# Shaping a nanobody against a DUF7344 protein from Natrinema

A glutamate ends the target chain, placing a negative charge in a loop beside an otherwise helical binding site. The target is a DUF7344 domain-containing protein from Natrinema, possibly just one domain of it, and the binder is a nanobody. Every structure and binding effect described here is predicted by computer, not measured.

Target sequence: MGGDRAELDPFALSSAVDDRPVDDVFRLLASPTARATIVYCHQQPSPAVEELADVIAGVAASADGTIASPADRDRIRIQLYHETLPRLEDMGLLAFDRESGDVTETSIPESILDCLRAVE

Starting nanobody: EVQLQASGGGLVQPGGSLRLSCAASGIPVLFLDTSWYRQAPGKQREVVATISSVGSIDYQDSVEGRFTISRDMAKNTVYLQMNSLKPEDTAVYFCNARNVALLELEYWGQGTQVTVSS

This is the structural model for those sequences.
């Protein structure tokens, strides 16, 4: 049942989203930066990390009625480079070239997009 | 600051058509889950159509096949095309949007009156 995540546990099997553990998907989608990245890359599949940082900082600043500062953009850029994009890549949702700073491929299955709506 | 401006209501005869517009400012519609709601006199406000940030669309059963929700990224606007209008579609229509990056943030536009009568 809970202690051994064996292949025969029906609850563990039913807790997957497109072969990804549902807990990992929801933990990913709990991040505002990850949600914004998924939404943007779904429509614009090959952005540079600098482009993502600008857009996401702008979205975050719009919530406060402010303008994103260079420091805000830099903080988000660091998060994208070191945490968010690697996580999305590890989950097979995009390819991230760390040397160029570019997303080079985006492939977000419908099941993940459906989970984005559920988190909302 | 994010603002939604709804427009396009009016008086039409049964069987007529109207297109409602919800123009967003302060955030790209790409980052919004947008819904049209309506409220008839003495009734509760109800959702009519939804388009998610990733393009998923849902309709209330009573309008499916007659209403079409869409968006234009260049104009940062969400539309509701209403065809084959019936008297029971008479209501004030509101656009609503939720920020997909900051889920606690929800925005409402002003209502626009749609009246369907002979």
């Amino acid at each position: 049942m809970g202690g051994d995540r064996a292949e025969l546990d029906p609850f563990a099997l039913s807790s997957a989203v497109d072969d990804r553990p549902v807990d990992d998907v929801f933990r990913l989608l709990a991040s505002p930066t990850a949600r914004a990245t998924i939404v943007y890359c779904h429509q614009q599949p090959s952005p540079a990390v600098e482009e993502l940082a600008d857009v996401i900082a702008g979205v975050a600043a719009s919530a406060d009625g402010t303008i994103a500062s260079p420091a805000d953009r830099d903080r988000i850029r660091i998060q994208l480079y070191h945490e968010t994009l690697p996580r999305l890549e590890d989950m097979g949702l995009l390819a991230f070239d760390r040397e160029s700073g570019d997303v080079t491929e985006t492939s977000i299955p419908e099941s993940i997009l459906d989970c984005l709506r559920a988190v909302e | 600051e994010v603002q939604l401006q709804a427009s396009g209501g009016g008086l039409v005869q049964p069987g007529g058509s109207l297109r409602l517009s919800c123009a967003a400012s302060g955030i790209p519609v790409l980052f919004l889950d947008t819904s049209w709601y309506r409220q008839a006199p003495g009734k509760q406000r109800e959702v009519v159509a939804t388009i998610s940030s990733v393009g998923s669309i849902d309709y209330q059963d009573s309008v499916e096949g007659r209403f079409t929700i869409s968006r234009d990224m260049a104009k940062n606007t969400v539309y509701l095309q209403m065809n084959s209008l019936k008297p029971e579609d008479t209501a004030v229509y509101f656009c609503n949007a939720r920020n997909v990056a900051l889920l606690e943030l929800e925005y409402w536009g002003q209502g626009t009156q749609v009246t369907v009568s002979s």

Numbering runs sequentially along each chain, not by an antibody scheme. In the starting model, binder CDR1 rests L30 and F31 against a largely hydrophobic patch around target V39 and Y40, while binder D33 lies near the terminal E120. CDR2 reaches target H42, L113 and R117, and CDR3 hydrogen-bonds to target R35.

Each step makes substitutions in the nanobody and compares the result with the running best, initially the starting design.

## Step 1: D58E and L105V

Following D58E and L105V, the target is predicted to be bound about as well as by the running best, which stays. In CDR2, D58 only grazes target R117, and glutamate finds no lasting partner. In CDR3, the smaller valine keeps leucine's contact with target A63.

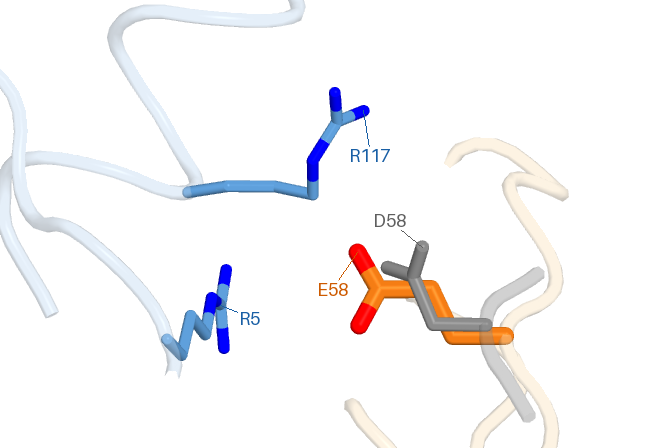
D58E with target R5 and R117, showing the old side chain in gray, the new in orange and target residues in blue. The close-ups each come from a single predicted structure, whose polar contacts are dashed; a bond that most other predictions lack is treated as absent in the text.

## Step 2: F31L and L105F

Given F31L and L105F, the model expects diminished binding, so both are dropped. The F31 ring spans target A36, V39, Y40, V55 and V59, whereas leucine reaches only A36 and V39. Binder L30 also loses target V39 and Q43. Since F105 still meets target A63, the underfilled hydrophobic patch is the likelier cause.

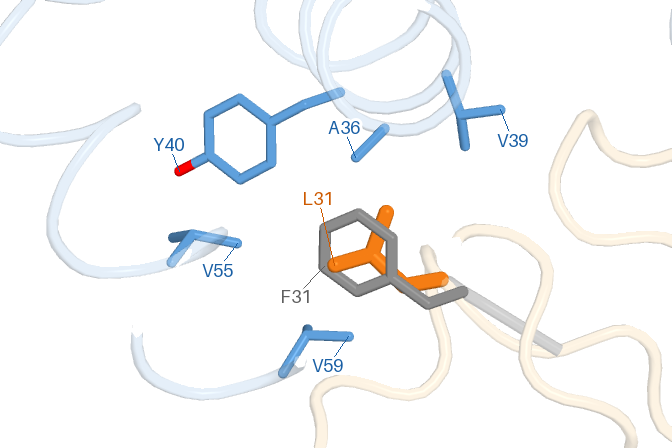
F31L with target A36, V39, Y40, V55 and V59.

## Step 3: D58R and V100G

Predicted binding by the D58R, V100G variant trails far behind that of the running best, and it cannot be docked reliably. Arginine may repel target R117. Glycine may loosen CDR3 where the V100 backbone hydrogen-bonds to target R35. Either could be responsible, and neither is kept.

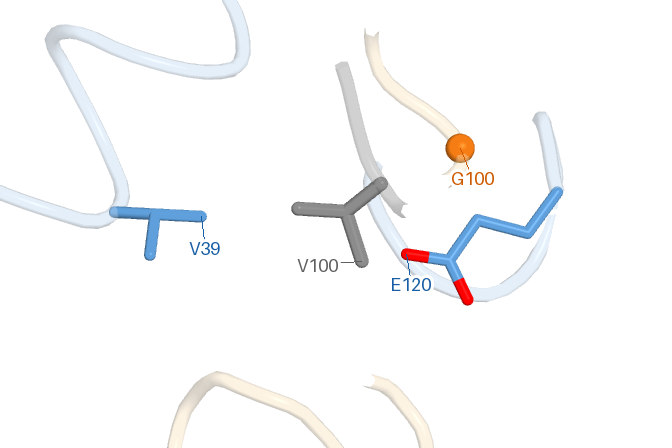
V100G, laid onto the earlier design's pose, with target V39 and E120.

## Step 4: D33R and S53T

Following D33R and S53T, the target is predicted to be bound far better, and this becomes the running best. In CDR1, an aspartate close to the like charge of target E120 gives way to an arginine that lies against it. In CDR2, threonine keeps serine's contact with target V39 and adds packing and hydrogen bonds to E120. Relieved repulsion and new polar bonds plausibly both contribute.

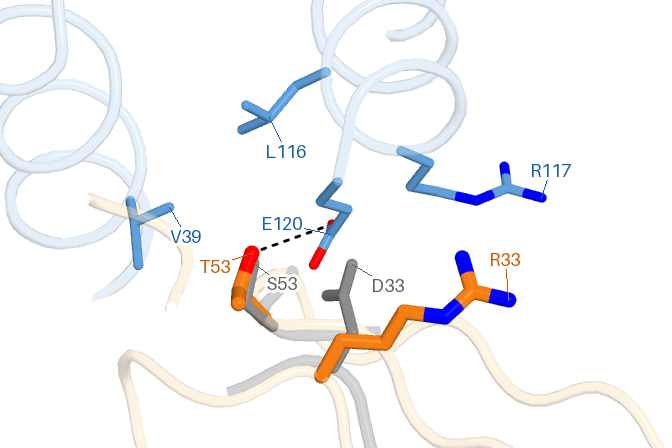
S53T and D33R with target V39, L116, R117 and E120.

## Step 5: V100T and L105R

Given V100T and L105R, the model expects weaker binding, and the pair is set aside. T100 keeps the backbone bond to target R35 but trades contact with target V39 for E120. R105 gains a salt bridge to target D64 and a hydrogen bond to the A63 backbone. These may not repay the lost hydrophobic packing, which includes binder L103 against target V119.

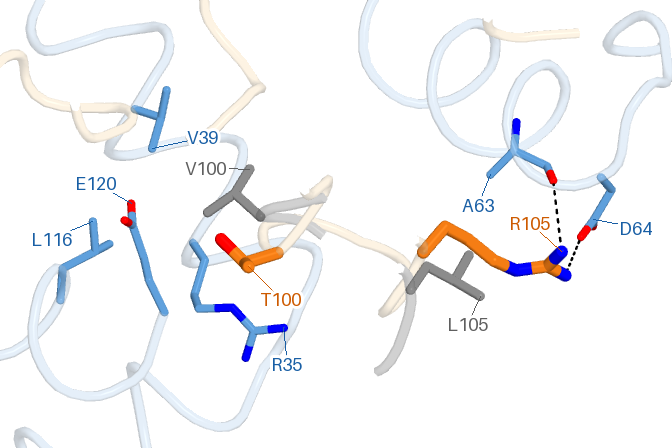
V100T and L105R with target R35, V39, A63, D64 and E120.

## Step 6: F31W and V100E

Predicted binding by the F31W, V100E variant falls far short of the running best, with no trustworthy placement, so it is discarded. Tryptophan may be too large for the patch that F31 covers. Glutamate brings a charge to a position beside hydrophobic target V39 and near acidic E120. The two effects cannot be separated.

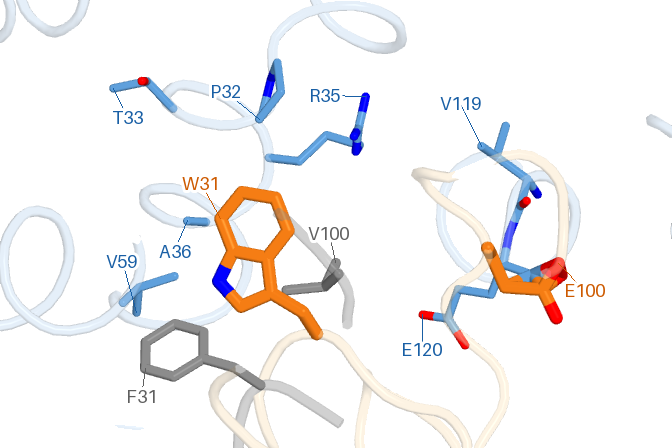
F31W and V100E with target R35, A36, V59 and E120.

## Step 7: L30G and R98I

Following L30G and R98I, the target is predicted to be bound less well, and the running best stands. Glycine gives up leucine's packing against target V39, Y40 and Q43, offering only a backbone hydrogen bond to Q43. In CDR3, R98 merely brushes target E120 and isoleucine has no stable contact, so losing L30 probably matters more.

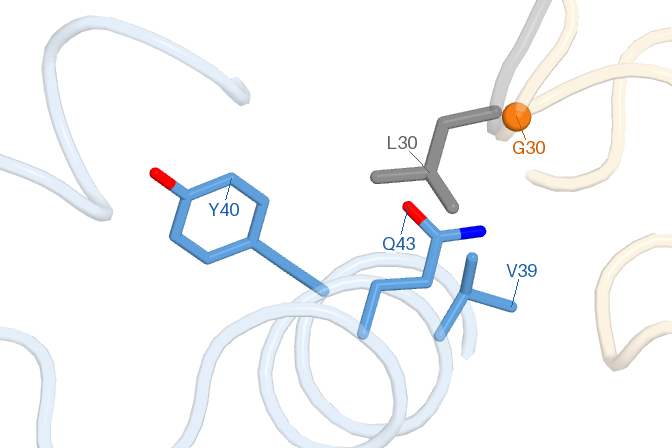
L30G with target V39, Y40 and Q43.

## Step 8: T53R and N99S

Given T53R and N99S, the model expects greatly diminished binding and finds no dependable arrangement, so neither is retained. T53 fits between target V39 and E120, where arginine may be too long despite its complementary charge. N99 in CDR3 only skims target V59 and S62, though serine could still alter the loop.

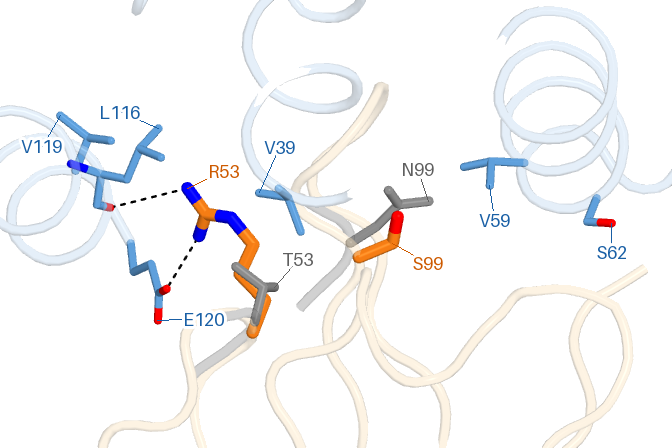
T53R and N99S with target V39, V59, S62 and E120.

## Step 9: I57T and L105V

Predicted binding by the I57T, L105V variant surpasses that of the running best, which it replaces. Position 57 in CDR2 has no persistent target contact before or after, and V105 meets target A63 as leucine does, so direct contacts do not explain the gain. The loops may settle differently: binder G26 and I27 now engage target S62, and binder N99 hydrogen-bonds to the target V59 backbone.

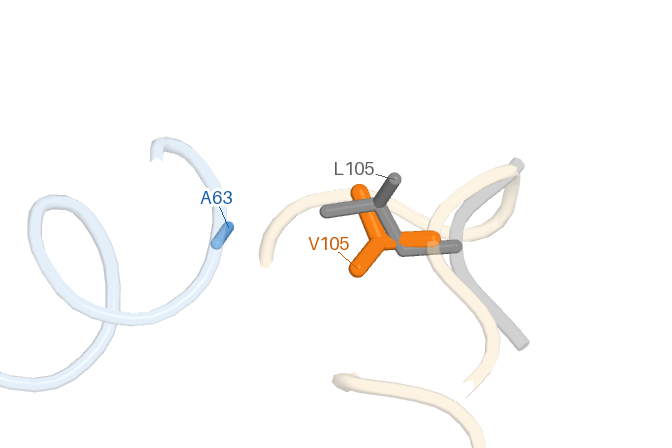
L105V with target A63.

## Step 10: D58E and V100I

Following D58E and V100I, the target is predicted to be bound about equally well, leaving the running best in place. Neither acid at position 58 holds a target contact. Isoleucine preserves valine's backbone bond to target R35 and its packing with R35 and A36, while also reaching E120. A slightly larger hydrophobe appears to be tolerated.

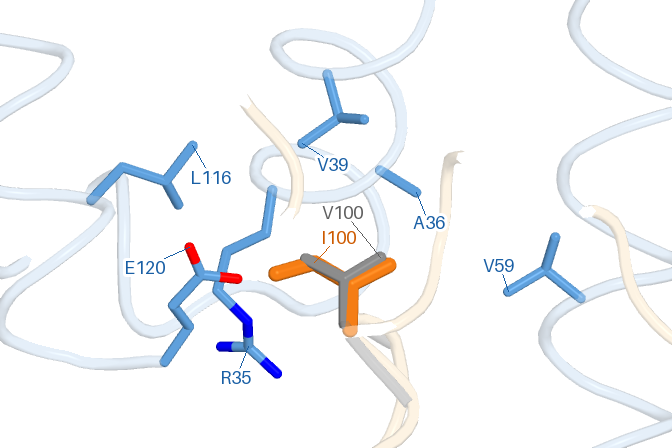
V100I with target R35, A36 and E120.

## Step 11: N99I and L103N

Given N99I and L103N, the model expects much weaker binding, and both are left behind. Isoleucine still touches target A63 but cannot make asparagine's hydrogen bond to the V59 backbone. L103 lies against target R35 and E120, whose side chains have nonpolar stems, and the polar N103 loses both. CDR3 thus gives up two kinds of support together.

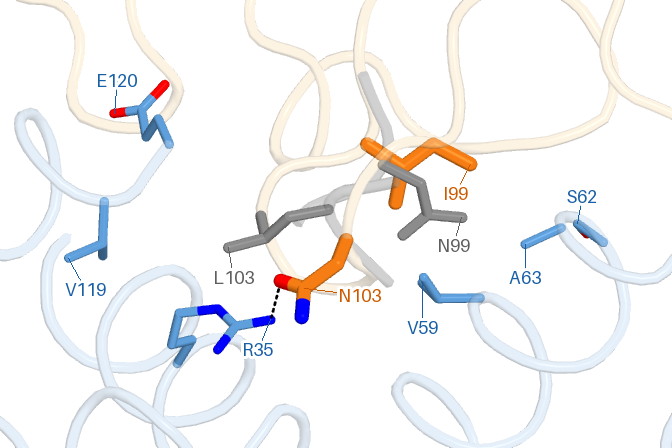
N99I and L103N with target R35, V59, A63 and E120.

## Step 12: S56G and L102N

Predicted binding by the S56G, L102N variant exceeds that of the running best, and both substitutions are carried forward. Curiously, both reduce direct contact: G56 in CDR2 largely withdraws from target R117, and N102 in CDR3 exchanges packing against target A63 for glancing contacts with R35, A63 and D64.

The benefit may be indirect. Binder S52 gains a hydrogen bond to target E120, and binder V54 and I27 reach target V39 and V59 respectively, although binder A101 loses its bond to R35.

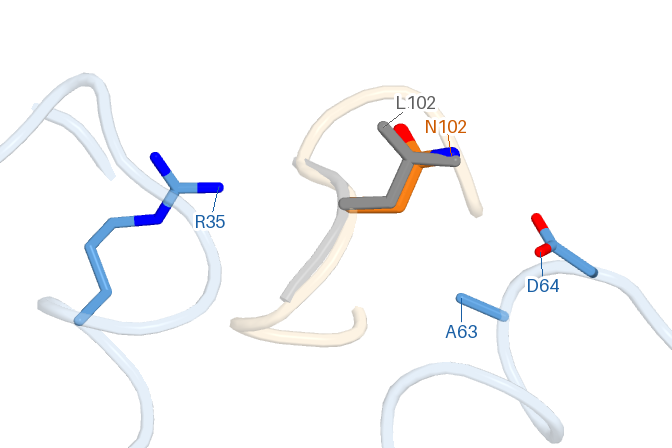
L102N with target R35, A63 and D64.

## Step 13: N99H and A101V

Following N99H and A101V, the target is predicted to be bound much as before, so neither is adopted. Histidine keeps the bond to the target V59 backbone and adds bonds to S62 and A63. V101 extends alanine's V59 contact to target A60 and regains the backbone bond to R35. Losses at binder G26, I27 and V100 may offset these gains.

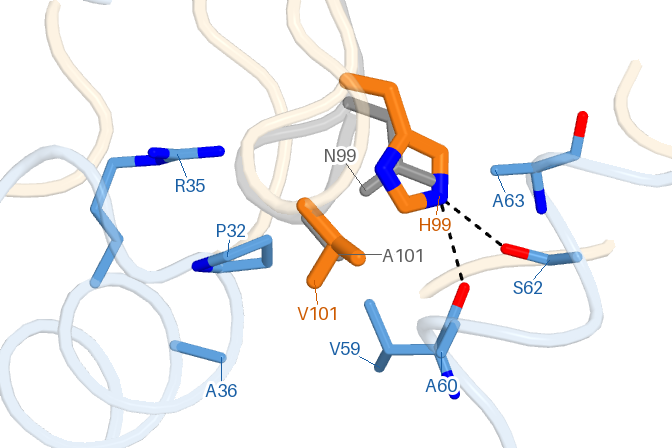
N99H and A101V with target R35, V59, A60, S62 and A63.

## Step 14: R98F and N99F

Given R98F and N99F, the model expects essentially unaltered binding, and the running best remains. Position 98 stays clear of the target. F99 replaces asparagine's hydrogen bond with packing across target V59, A60 and A63. That bond therefore seems replaceable, which casts more suspicion on L103N in step 11.

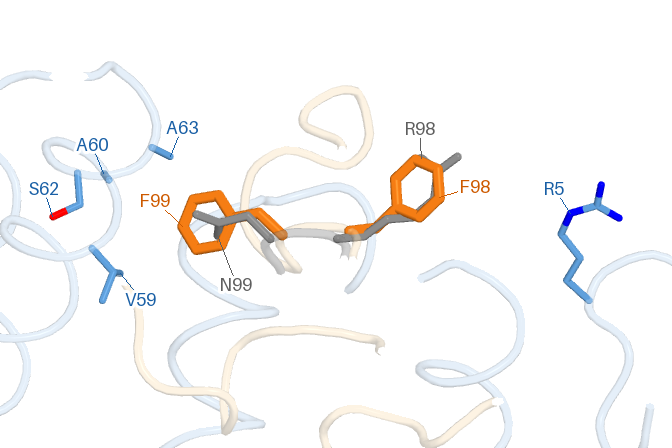
N99F and R98F with target V59, A60, S62 and A63.

## Step 15: F31L and Y107L

Predicted binding by the F31L, Y107L variant trails that of the running best, so it is dropped. L31 holds target V39 and V59 but loses A36, Y40 and V55, and binder L30 again slips from V39 and Q43. In CDR3, leucine loses only Y107's faint contact with target S62 and A63. The echo of step 2 points toward the missing F31 ring.

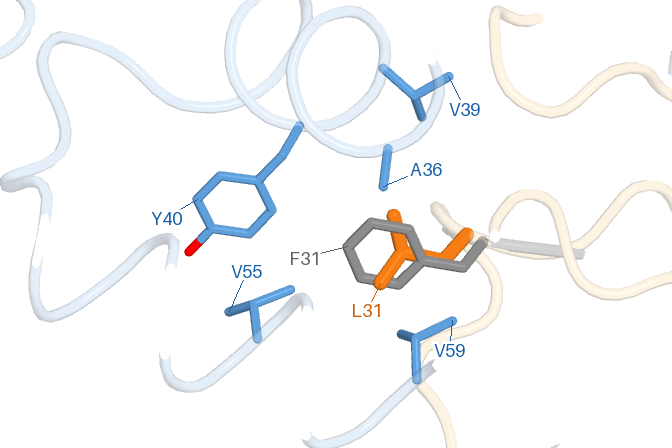
F31L with target A36, V39, Y40, V55 and V59.

## Step 16: R33A and A101L

Following R33A and A101L, the target is predicted to be bound about as well as by the running best, which is retained. A33 still touches target E120 but loses arginine's hydrogen bond to its backbone. L101 spreads from target V59 onto P32, A36 and A60. Either this packing compensates, or position 33 needs no positive charge.

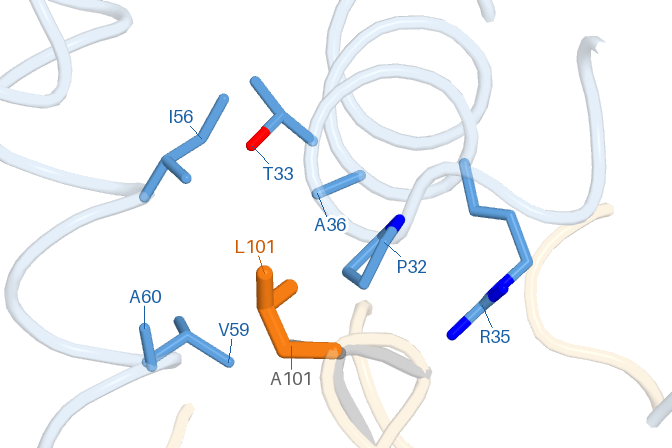
A101L with target P32, A36, V59 and A60.

## Step 17: R33D and T53S

Given R33D and T53S, which reverse step 4, the model expects diminished binding, so R33 and T53 stay. Aspartate loses the bond to the target E120 backbone and restores the like-charge pairing. Serine keeps the hydrogen bonds to E120 but no longer packs against it. With alanine tolerated in step 16, repulsion is a plausible cause, though threonine's methyl group may also count.

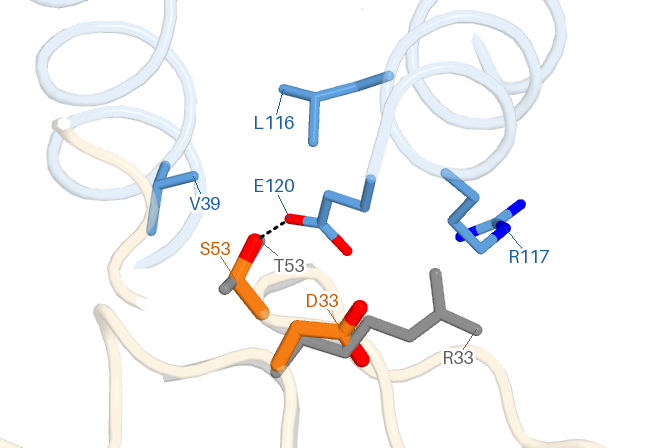
T53S and R33D with target V39, L116, R117 and E120.

## Step 18: L103I and Y107M

Predicted binding by the L103I, Y107M variant resembles that of the running best, and it is not taken up. Unlike asparagine in step 11, isoleucine preserves the contacts with target R35 and E120, suggesting that hydrophobic bulk matters more than exact shape. Methionine loses only tyrosine's marginal contact with target S62 and A63.

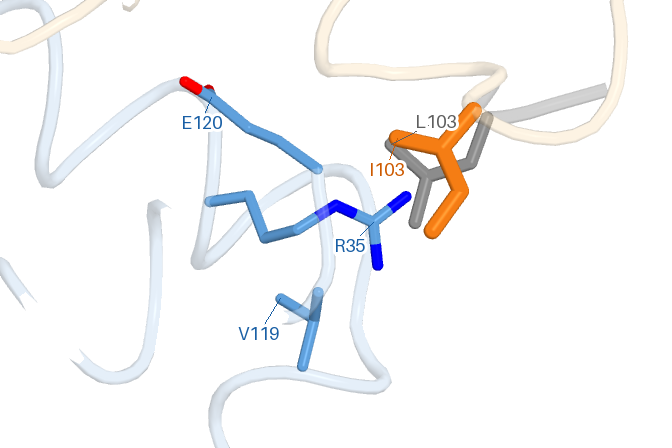
L103I with target R35, V119 and E120.

## Step 19: R33M and S52V

Following R33M and S52V, the target is predicted to be bound far worse, with no credible docking, and both are rejected. Neither new side chain can replace the hydrogen bonds that R33 and S52 make to target E120. Because R33A is tolerated alongside A101L, suspicion leans toward valine, which may also crowd target R117.

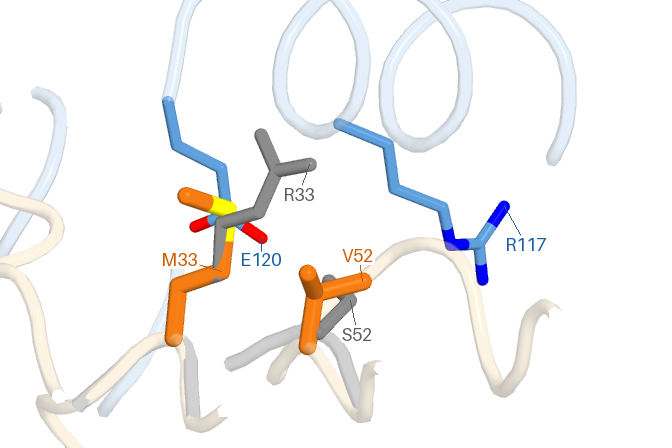
S52V and R33M, laid onto the earlier design's pose, with target R117 and E120.

## The resulting design

The best design overall comes from step 12 and carries D33R, S53T, S56G, I57T, L102N and L105V. Its interface is confidently modelled, and its predicted binding is far better than that of the starting nanobody.

Final sequence: EVQLQASGGGLVQPGGSLRLSCAASGIPVLFLRTSWYRQAPGKQREVVATISTVGGTDYQDSVEGRFTISRDMAKNTVYLQMNSLKPEDTAVYFCNARNVANLEVEYWGQGTQVTVSS

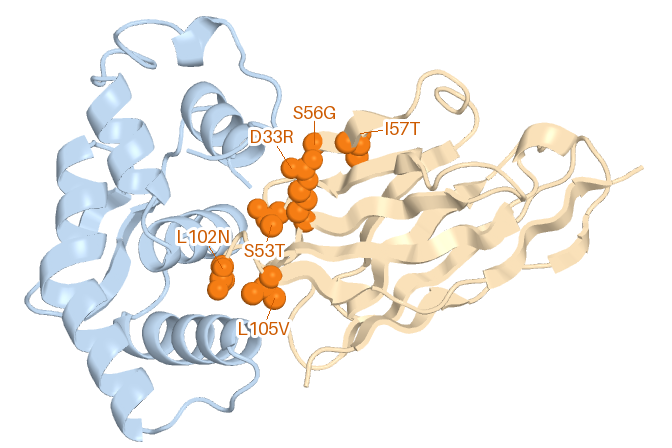
The whole final complex, with the target pale blue, the binder pale orange and side chains that differ from the start as orange spheres.

## What this target wants from a binder

Around target A36, V39, Y40, V55 and V59, the predictions favor hydrophobic cover from phenylalanine at binder position 31, supported by leucine at 30. Around target E120, they favor small hydroxyl-bearing residues at binder positions 52 and 53 and a non-acidic residue at 33, where arginine serves well.

Beside target R35, they favor valine or isoleucine at binder position 100, with its backbone hydrogen bond intact, and leucine or isoleucine at 103. Binder positions 99 and 101 appear more accommodating, and 58, 98 and 107 contribute little direct contact.

Since every step changes two residues, the warnings remain inferences. The predictions argue against an acid at binder position 33, shrinking 30 or 31, enlarging 31 or 53, removing the hydroxyl at 52, and placing glycine or polar residues at 100 or asparagine at 103.